Mutations in a minibinder against a Bacteroides four helix bundle protein

The target is a four helix bundle protein from Bacteroides: MAAHSFEDLVVWQKAHQYVITVYIMTKQYPKEEMFGLVNQLRRAAASITANIAEGFVRTGNREKLRFYNISQGSLEETKNFLILSKDLGYISSSVKDDLYAQASVIGKMLNAYCRELSKTI

The starting design is a 94-residue minibinder: MTKITKKGKKDSVLILIDAIQKGDKDEKKIKKAVKKAVDKALKKARKKYKKSGTEADRQEIGSLEFLGLFLDGLVSDYVNGDDDIENVLETMLQ

Predicted complex (target, then binder):
Amino acid sequence: MAAHSFEDLVVWQKAHQYVITVYIMTKQYPKEEMFGLVNQLRRAAASITANIAEGFVRTGNREKLRFYNISQGSLEETKNFLILSKDLGYISSSVKDDLYAQASVIGKMLNAYCRELSKTI
Amino acid sequence: MTKITKKGKKDSVLILIDAIQKGDKDEKKIKKAVKKAVDKALKKARKKYKKSGTEADRQEIGSLEFLGLFLDGLVSDYVNGDDDIENVLETMLQ
Repeated sequence: MAAHSFEDLVVWQKAHQYVITVYIMTKQYPKEEMFGLVNQLRRAAASITANIAEGFVRTGNREKLRFYNISQGSLEETKNFLILSKDLGYISSSVKDDLYAQASVIGKMLNAYCRELSKTI
Repeated sequence: MTKITKKGKKDSVLILIDAIQKGDKDEKKIKKAVKKAVDKALKKARKKYKKSGTEADRQEIGSLEFLGLFLDGLVSDYVNGDDDIENVLETMLQ
């Protein structure tokens, strides 16, 4: 039986796949980064989907928007770390561009929803 | 995702893609057509929840309401010159 929850949201599904890719990609980072950049990037990535899920179940539109805005911020934080990862030589330009493009699509989804949701407050 | 939600998403997304491919920039017309497709799915979902009373069916209504607001935002972005909206929509249909 299919779940009827935040898992039905396209933005969550695309964000979830992005988060998985970040976790897989960061396995190849230097061991000295495990408690540094890797930890920070993975935490920011996981926050994207966690806050989408939390916003979905809130009953008030103002509270929904608050969680979705946190998700937007976490997504931008991951874009910052992707640039840093590429400039430090941990990932190729091609890998960085692919993930950055995925993040940009997710961002457009969140931005459009948040803008329309804010009009209802 | 239920059959109701999958069909509502597909129909409403394809309406917007078609408008973009034709270069139609009539925001009011496009939003009306998209809303009609989403509302058709919402009507079915609300009937189902009225009979069942289940949390799952209530959350399906929420998912479709999310879809409606989300697509309204994308129509506005497209009309205002965002050239990436077709790419976003195609990603949704994967």

The site is mostly helical. It combines nonpolar and aromatic target residues, including L9, V10, V11, M109 and Y113, with charged ones such as K108, R115 and E116. The binder meets it mainly through helices 3 and 4. All structures and outcomes here are model predictions, untested by experiment.

Every mutation is in the binder, and each variant is compared with the baseline, the best design so far. The starting design is the first baseline.

With K9W/A56Y, recognition of the target is predicted to deteriorate. Binder K9, on helix 1, lies against target V10, while A56, on helix 3, has no consistent partner. The variant cannot be placed reliably on the target, so its contacts are unknown. Either large ring might crowd the interface, and neither mutation is kept.

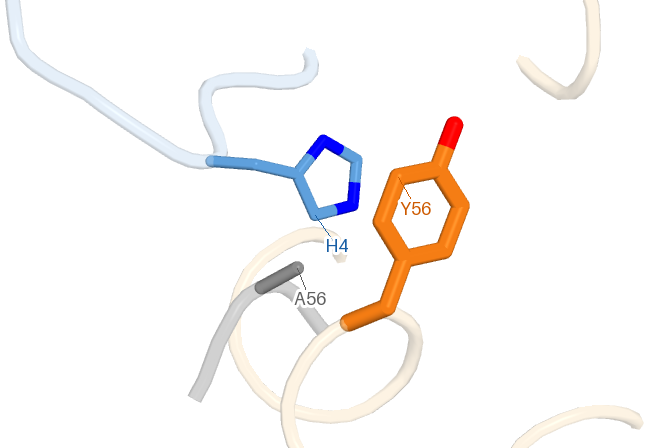
A56Y is shown with target H4, with the old side chain in gray, the new one in orange and the target in blue. Here and below, any dashes link polar atoms that lie close in one sampled model; a bond that most other predictions lack is treated as absent in the text.

After F70Y/D72V, both on helix 3, the binder is expected to bind more loosely. In the baseline, F70 rests on target M109, and D72 sits close to the like-charged target E116. Valine removes that repulsion, yet the variant has no dependable binding arrangement. Burying tyrosine's hydroxyl in a nonpolar patch may be costly, although the two effects cannot be separated. The baseline stands.

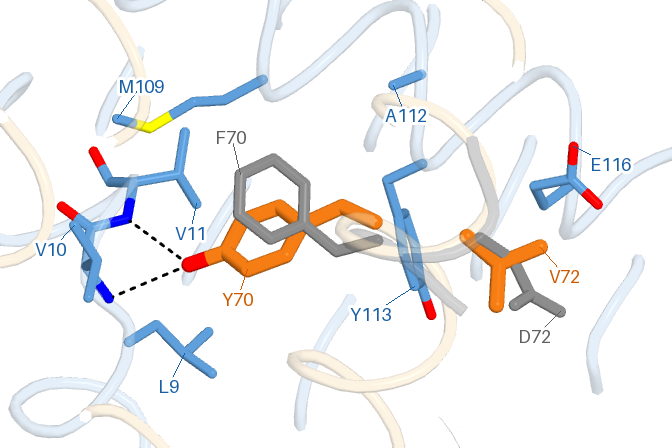
F70Y/D72V is shown with target residues including M109, Y113 and E116.

As a variant of the baseline, F66V/D82Q is predicted to be a far weaker binder. Binder F66, on helix 3, nestles among target L9, V11, Y68 and Y113, and binder D82, in a loop, forms a salt bridge with target K108. Valine gives up the ring and glutamine gives up the charge. Either loss could explain why no clear complex emerges, and both mutations are dropped.

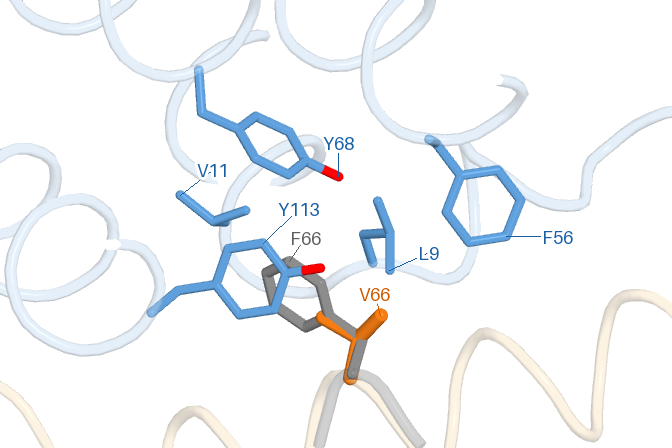
F66V is shown with target L9, V11, F56, Y68 and Y113.

Following F66I alone, the binder is modelled to bind much less tightly. Its placement is again uncertain, but now a single position is responsible. Isoleucine is strongly hydrophobic, so that property is not enough here. Its branched shape is probably a poor substitute for a flat ring beside target L9 and Y113. The baseline keeps F66.

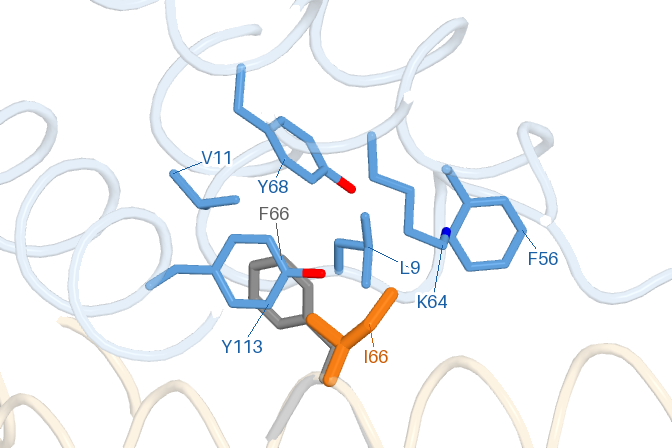
F66I is shown with target residues including L9, V11, Y68 and Y113.

If the binder carries Q59R/F66V, it is expected to bind far less strongly. Binder Q59, on helix 3, normally touches target S5, and arginine brings extra length and a positive charge. The new contacts cannot be trusted. Given the F66I result, another branched side chain at position 66 could account for the whole decline, so little can be said about arginine. Neither mutation goes forward.

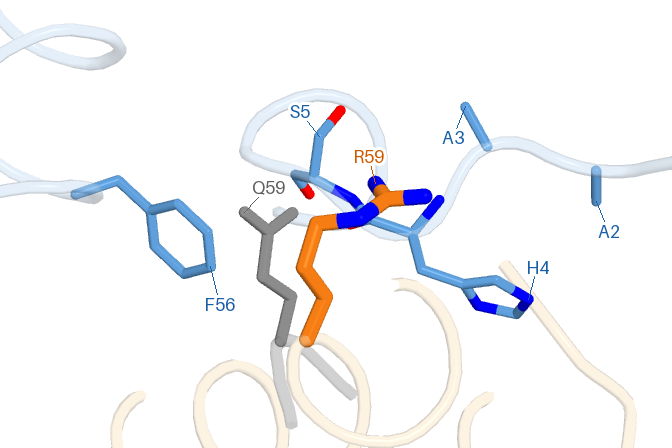
Q59R, overlaid on the baseline's pose, is shown with target residues including H4, S5 and F56.

Set against the baseline, Q59L/S76K shows about the same computed binding. Binder L59 touches target S5 just as glutamine does, suggesting that this contact needs no amide. Further along helix 3, S76 only grazes target E116, and its replacement lysine lies near the like-charged target K119. Binder F70 also picks up target Y113. These changes may be minor or may cancel, and the baseline stays.

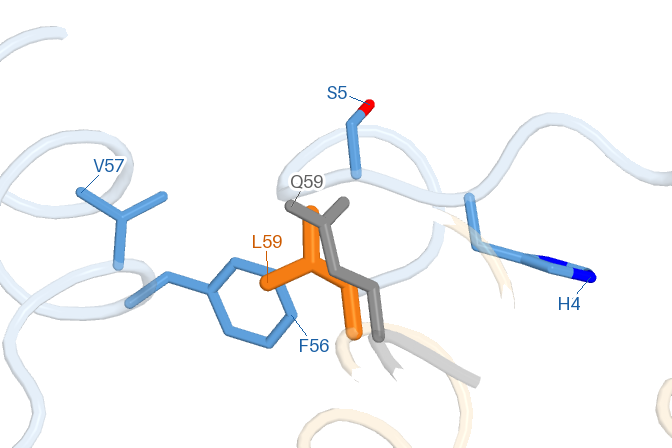
Q59L is shown with target H4, S5, F56 and V57.

Should D77T/T91K be made, predicted recognition deteriorates sharply. Binder D77, on helix 3, forms a salt bridge with target R115. Binder T91, on helix 4, lies against target K14 and V105 and has a backbone hydrogen bond with that lysine. The mutations remove the salt bridge's negative charge and could bring two lysines together. With no reliable complex to inspect, both explanations remain plausible. The pair is set aside.

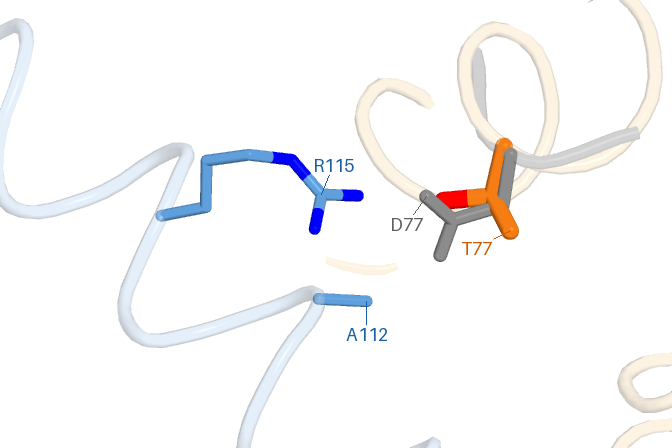
D77T, overlaid on the baseline's pose, is shown with target A112 and R115.

After L69I/D82E, the binder is predicted to hold the target far more loosely. Binder L69, on helix 3, fits against target Y113 and E116, while the loop's D82 pairs with target K108. Both mutations are conservative: isoleucine moves a branch toward the backbone, and glutamate lengthens the acid by a carbon. Even so, the binding arrangement becomes unclear, suggesting that exact shape matters at one or both positions. Neither mutation is retained.

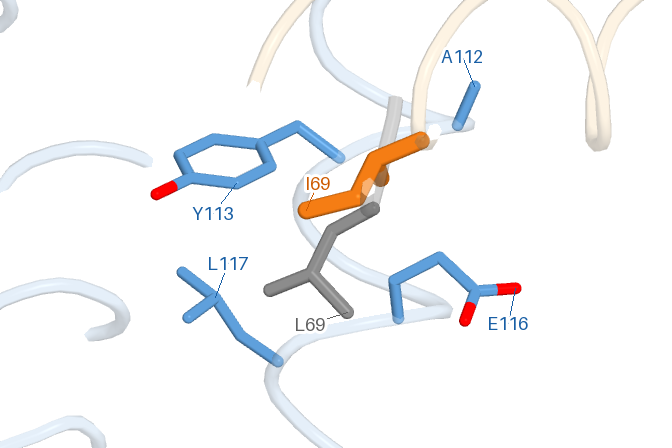
L69I is shown with target A112, Y113, E116 and L117.

As a variant of the baseline, M92R is a much weaker binder in the model. Binder M92, on helix 4, makes a nonpolar contact with target V10. Arginine is also long and flexible, but its charged tip is costly to withdraw from water, and a valine offers nothing to pair with it. That is the likely problem, though the variant's contacts are unresolved. M92 stays.

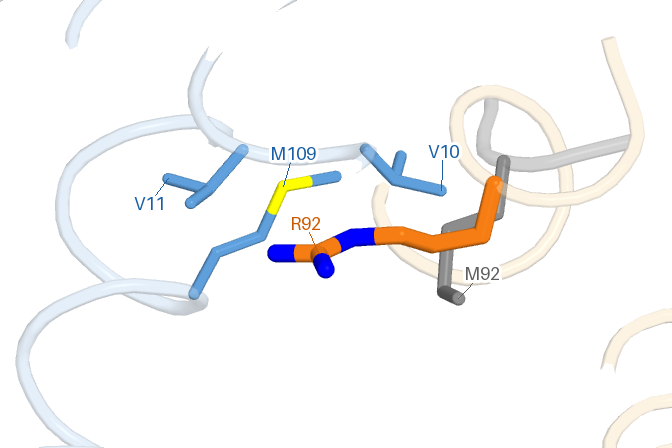
M92R, overlaid on the baseline's pose, is shown with target V10, V11 and M109.

Following F66M/D82Y, binding is expected to be far less tight. Methionine is flexible and hydrophobic but presents no ring to target L9, V11, Y68 and Y113, and tyrosine cannot replace the salt bridge to target K108. No convincing complex is found, and both mutations are discarded. Each change to binder D82 has come with another mutation, so its own importance is unsettled.

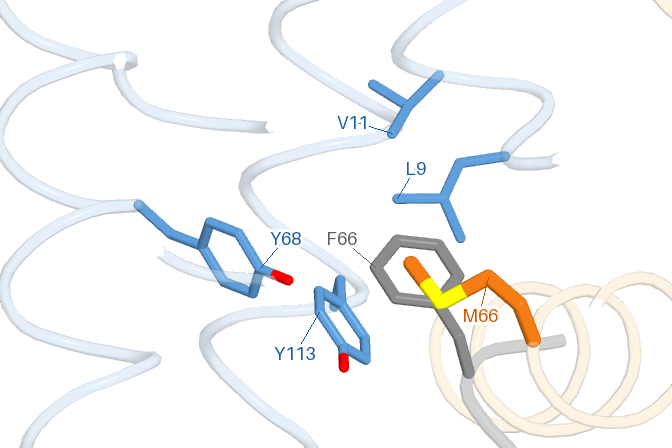
F66M is shown with target L9, V11, Y68 and Y113.

If the binder carries K9M/E60S, it is predicted to bind about as strongly as before. Binder M9 keeps the contact with target V10, which suggests that lysine's carbon chain matters more there than its charge. Position 60, on helix 3, makes no lasting contact as either residue. Binder E55 now touches target A3, without evident benefit, and the baseline is unchanged.

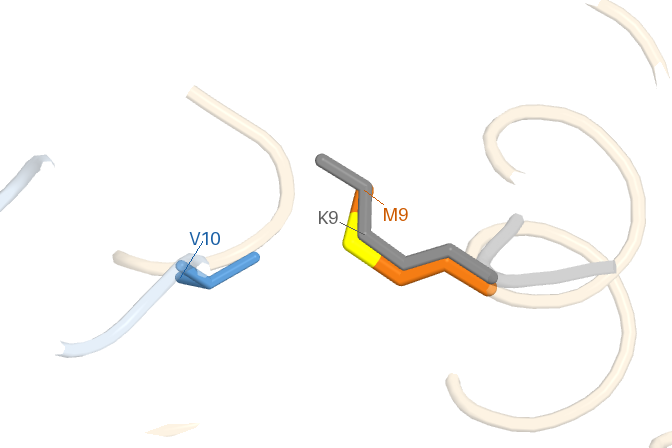
K9M is shown with target V10.

Set against the baseline, G73H/D77Y has greatly inferior computed binding. Binder G73 makes a backbone hydrogen bond with target R115, the same residue that binder D77 pairs with by charge. Glycine may let helix 3 approach closely where histidine would obstruct it, while tyrosine removes the acid and adds more bulk. The variant's placement is too uncertain to tell these effects apart, and it is not carried forward.

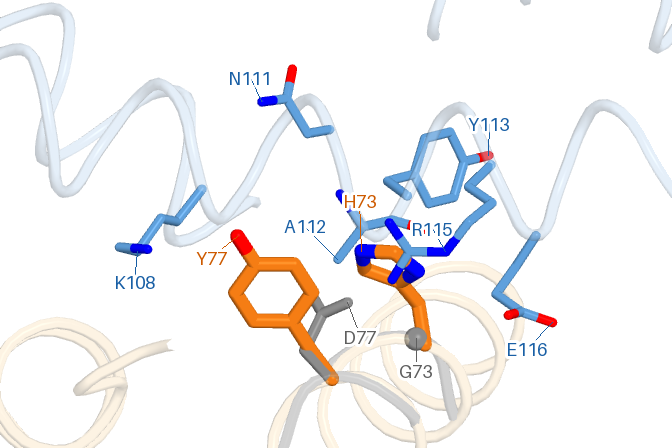
G73H/D77Y, overlaid on the baseline's pose, is shown with target residues including A112, R115 and E116.

Should S63V be made, predicted recognition improves greatly. Binder S63, on helix 3, only brushes target D8, L9 and F56, whereas valine settles against them. Binder F70 also gains contact with target Y113. A slightly larger, nonpolar side chain probably fills a gap and covers the target's leucine and phenylalanine better than a hydroxyl can. The S63V design becomes the baseline.

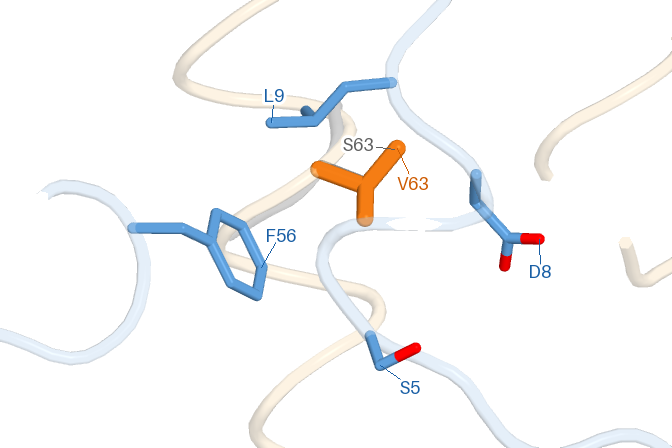
S63V is shown with target S5, D8, L9 and F56.

After F70M/D72R is added to this baseline, the binder is expected to bind tighter. Binder M70 preserves phenylalanine's contacts with target M109 and Y113. Binder R72 still lies against target E116, but a salt bridge replaces the meeting of two negative charges. Relief of that repulsion is a plausible cause, although methionine may also fit better. Both mutations join S63V in the new baseline.

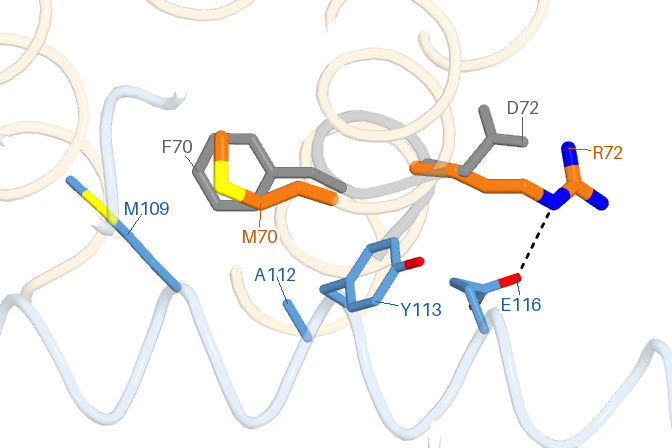
F70M/D72R is shown with target M109, A112, Y113 and E116.

As a variant of this baseline, F66H is predicted to be about equally effective. Binder H66 retains target L9 and Y113 but lets go of V11 and Y68, and binder M70 loses target Y113. The contacts alone do not explain the tolerance. Histidine may supply the flat ring that valine, isoleucine and methionine lack, or this baseline may be more forgiving than the starting design. F66 is retained.

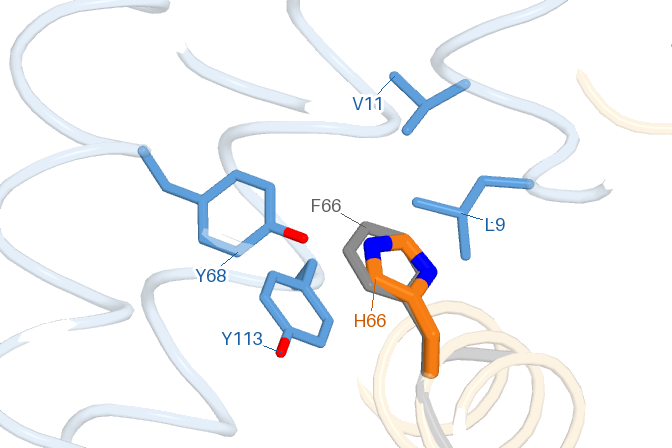
F66H is shown with target L9, V11, Y68 and Y113.

Set against the baseline, R72N is nearly indistinguishable in modelled binding. Binder N72 remains against target E116, with a hydrogen bond in place of the salt bridge, and binder M1 gains a backbone hydrogen bond with target D8. A positive charge thus seems unnecessary at position 72, where a neutral polar partner serves about as well. The baseline keeps R72.

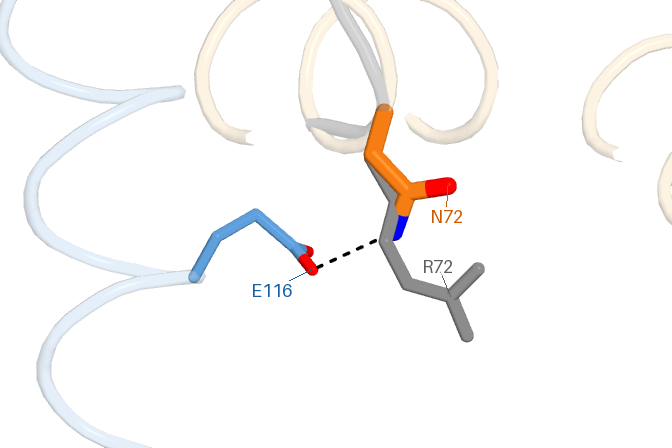
R72N is shown with target E116.

The best design overall is S63V/F70M/D72R, which has a confidently modelled interface and is predicted to bind far better than the starting design: MTKITKKGKKDSVLILIDAIQKGDKDEKKIKKAVKKAVDKALKKARKKYKKSGTEADRQEIGVLEFLGLMLRGLVSDYVNGDDDIENVLETMLQ

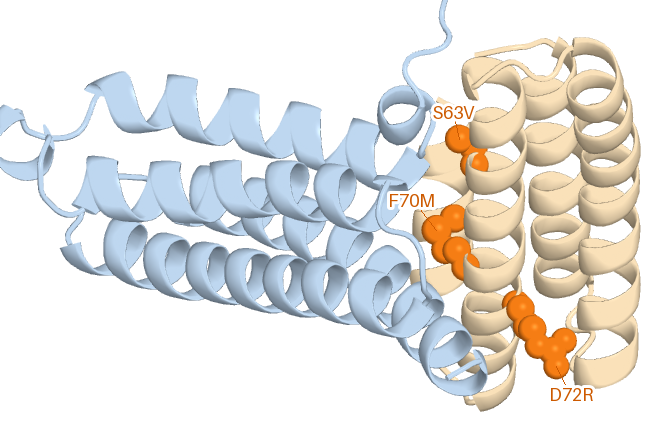
The final complex is shown with the target in pale blue, the binder in pale orange and the side chains of binder V63, M70 and R72 as orange spheres.

For this target, the predictions favor a closely fitted, largely nonpolar face on binder helix 3. The clearest single gain is valine at position 63, against target D8, L9 and F56. Position 66 appears to prefer a flat ring beside target L9 and Y113, either phenylalanine or, in the improved design, histidine. Binder L69 and M70 continue this face across target Y113 and M109. On helix 4, binder M92 covers target V10 and M109, supported by binder V88 and T91 against target V105.

Around that core, the favored designs complement the target's charges. Arginine or asparagine at binder position 72 faces target E116, and binder D77 and D82 face target R115 and K108, respectively. The predictions argue most directly against a branched aliphatic residue at binder position 66 and arginine at 92. They also favor keeping binder L69, G73, D77, D82 and T91 and avoiding tyrosine at 70, though that advice is less certain because it rests on paired mutations.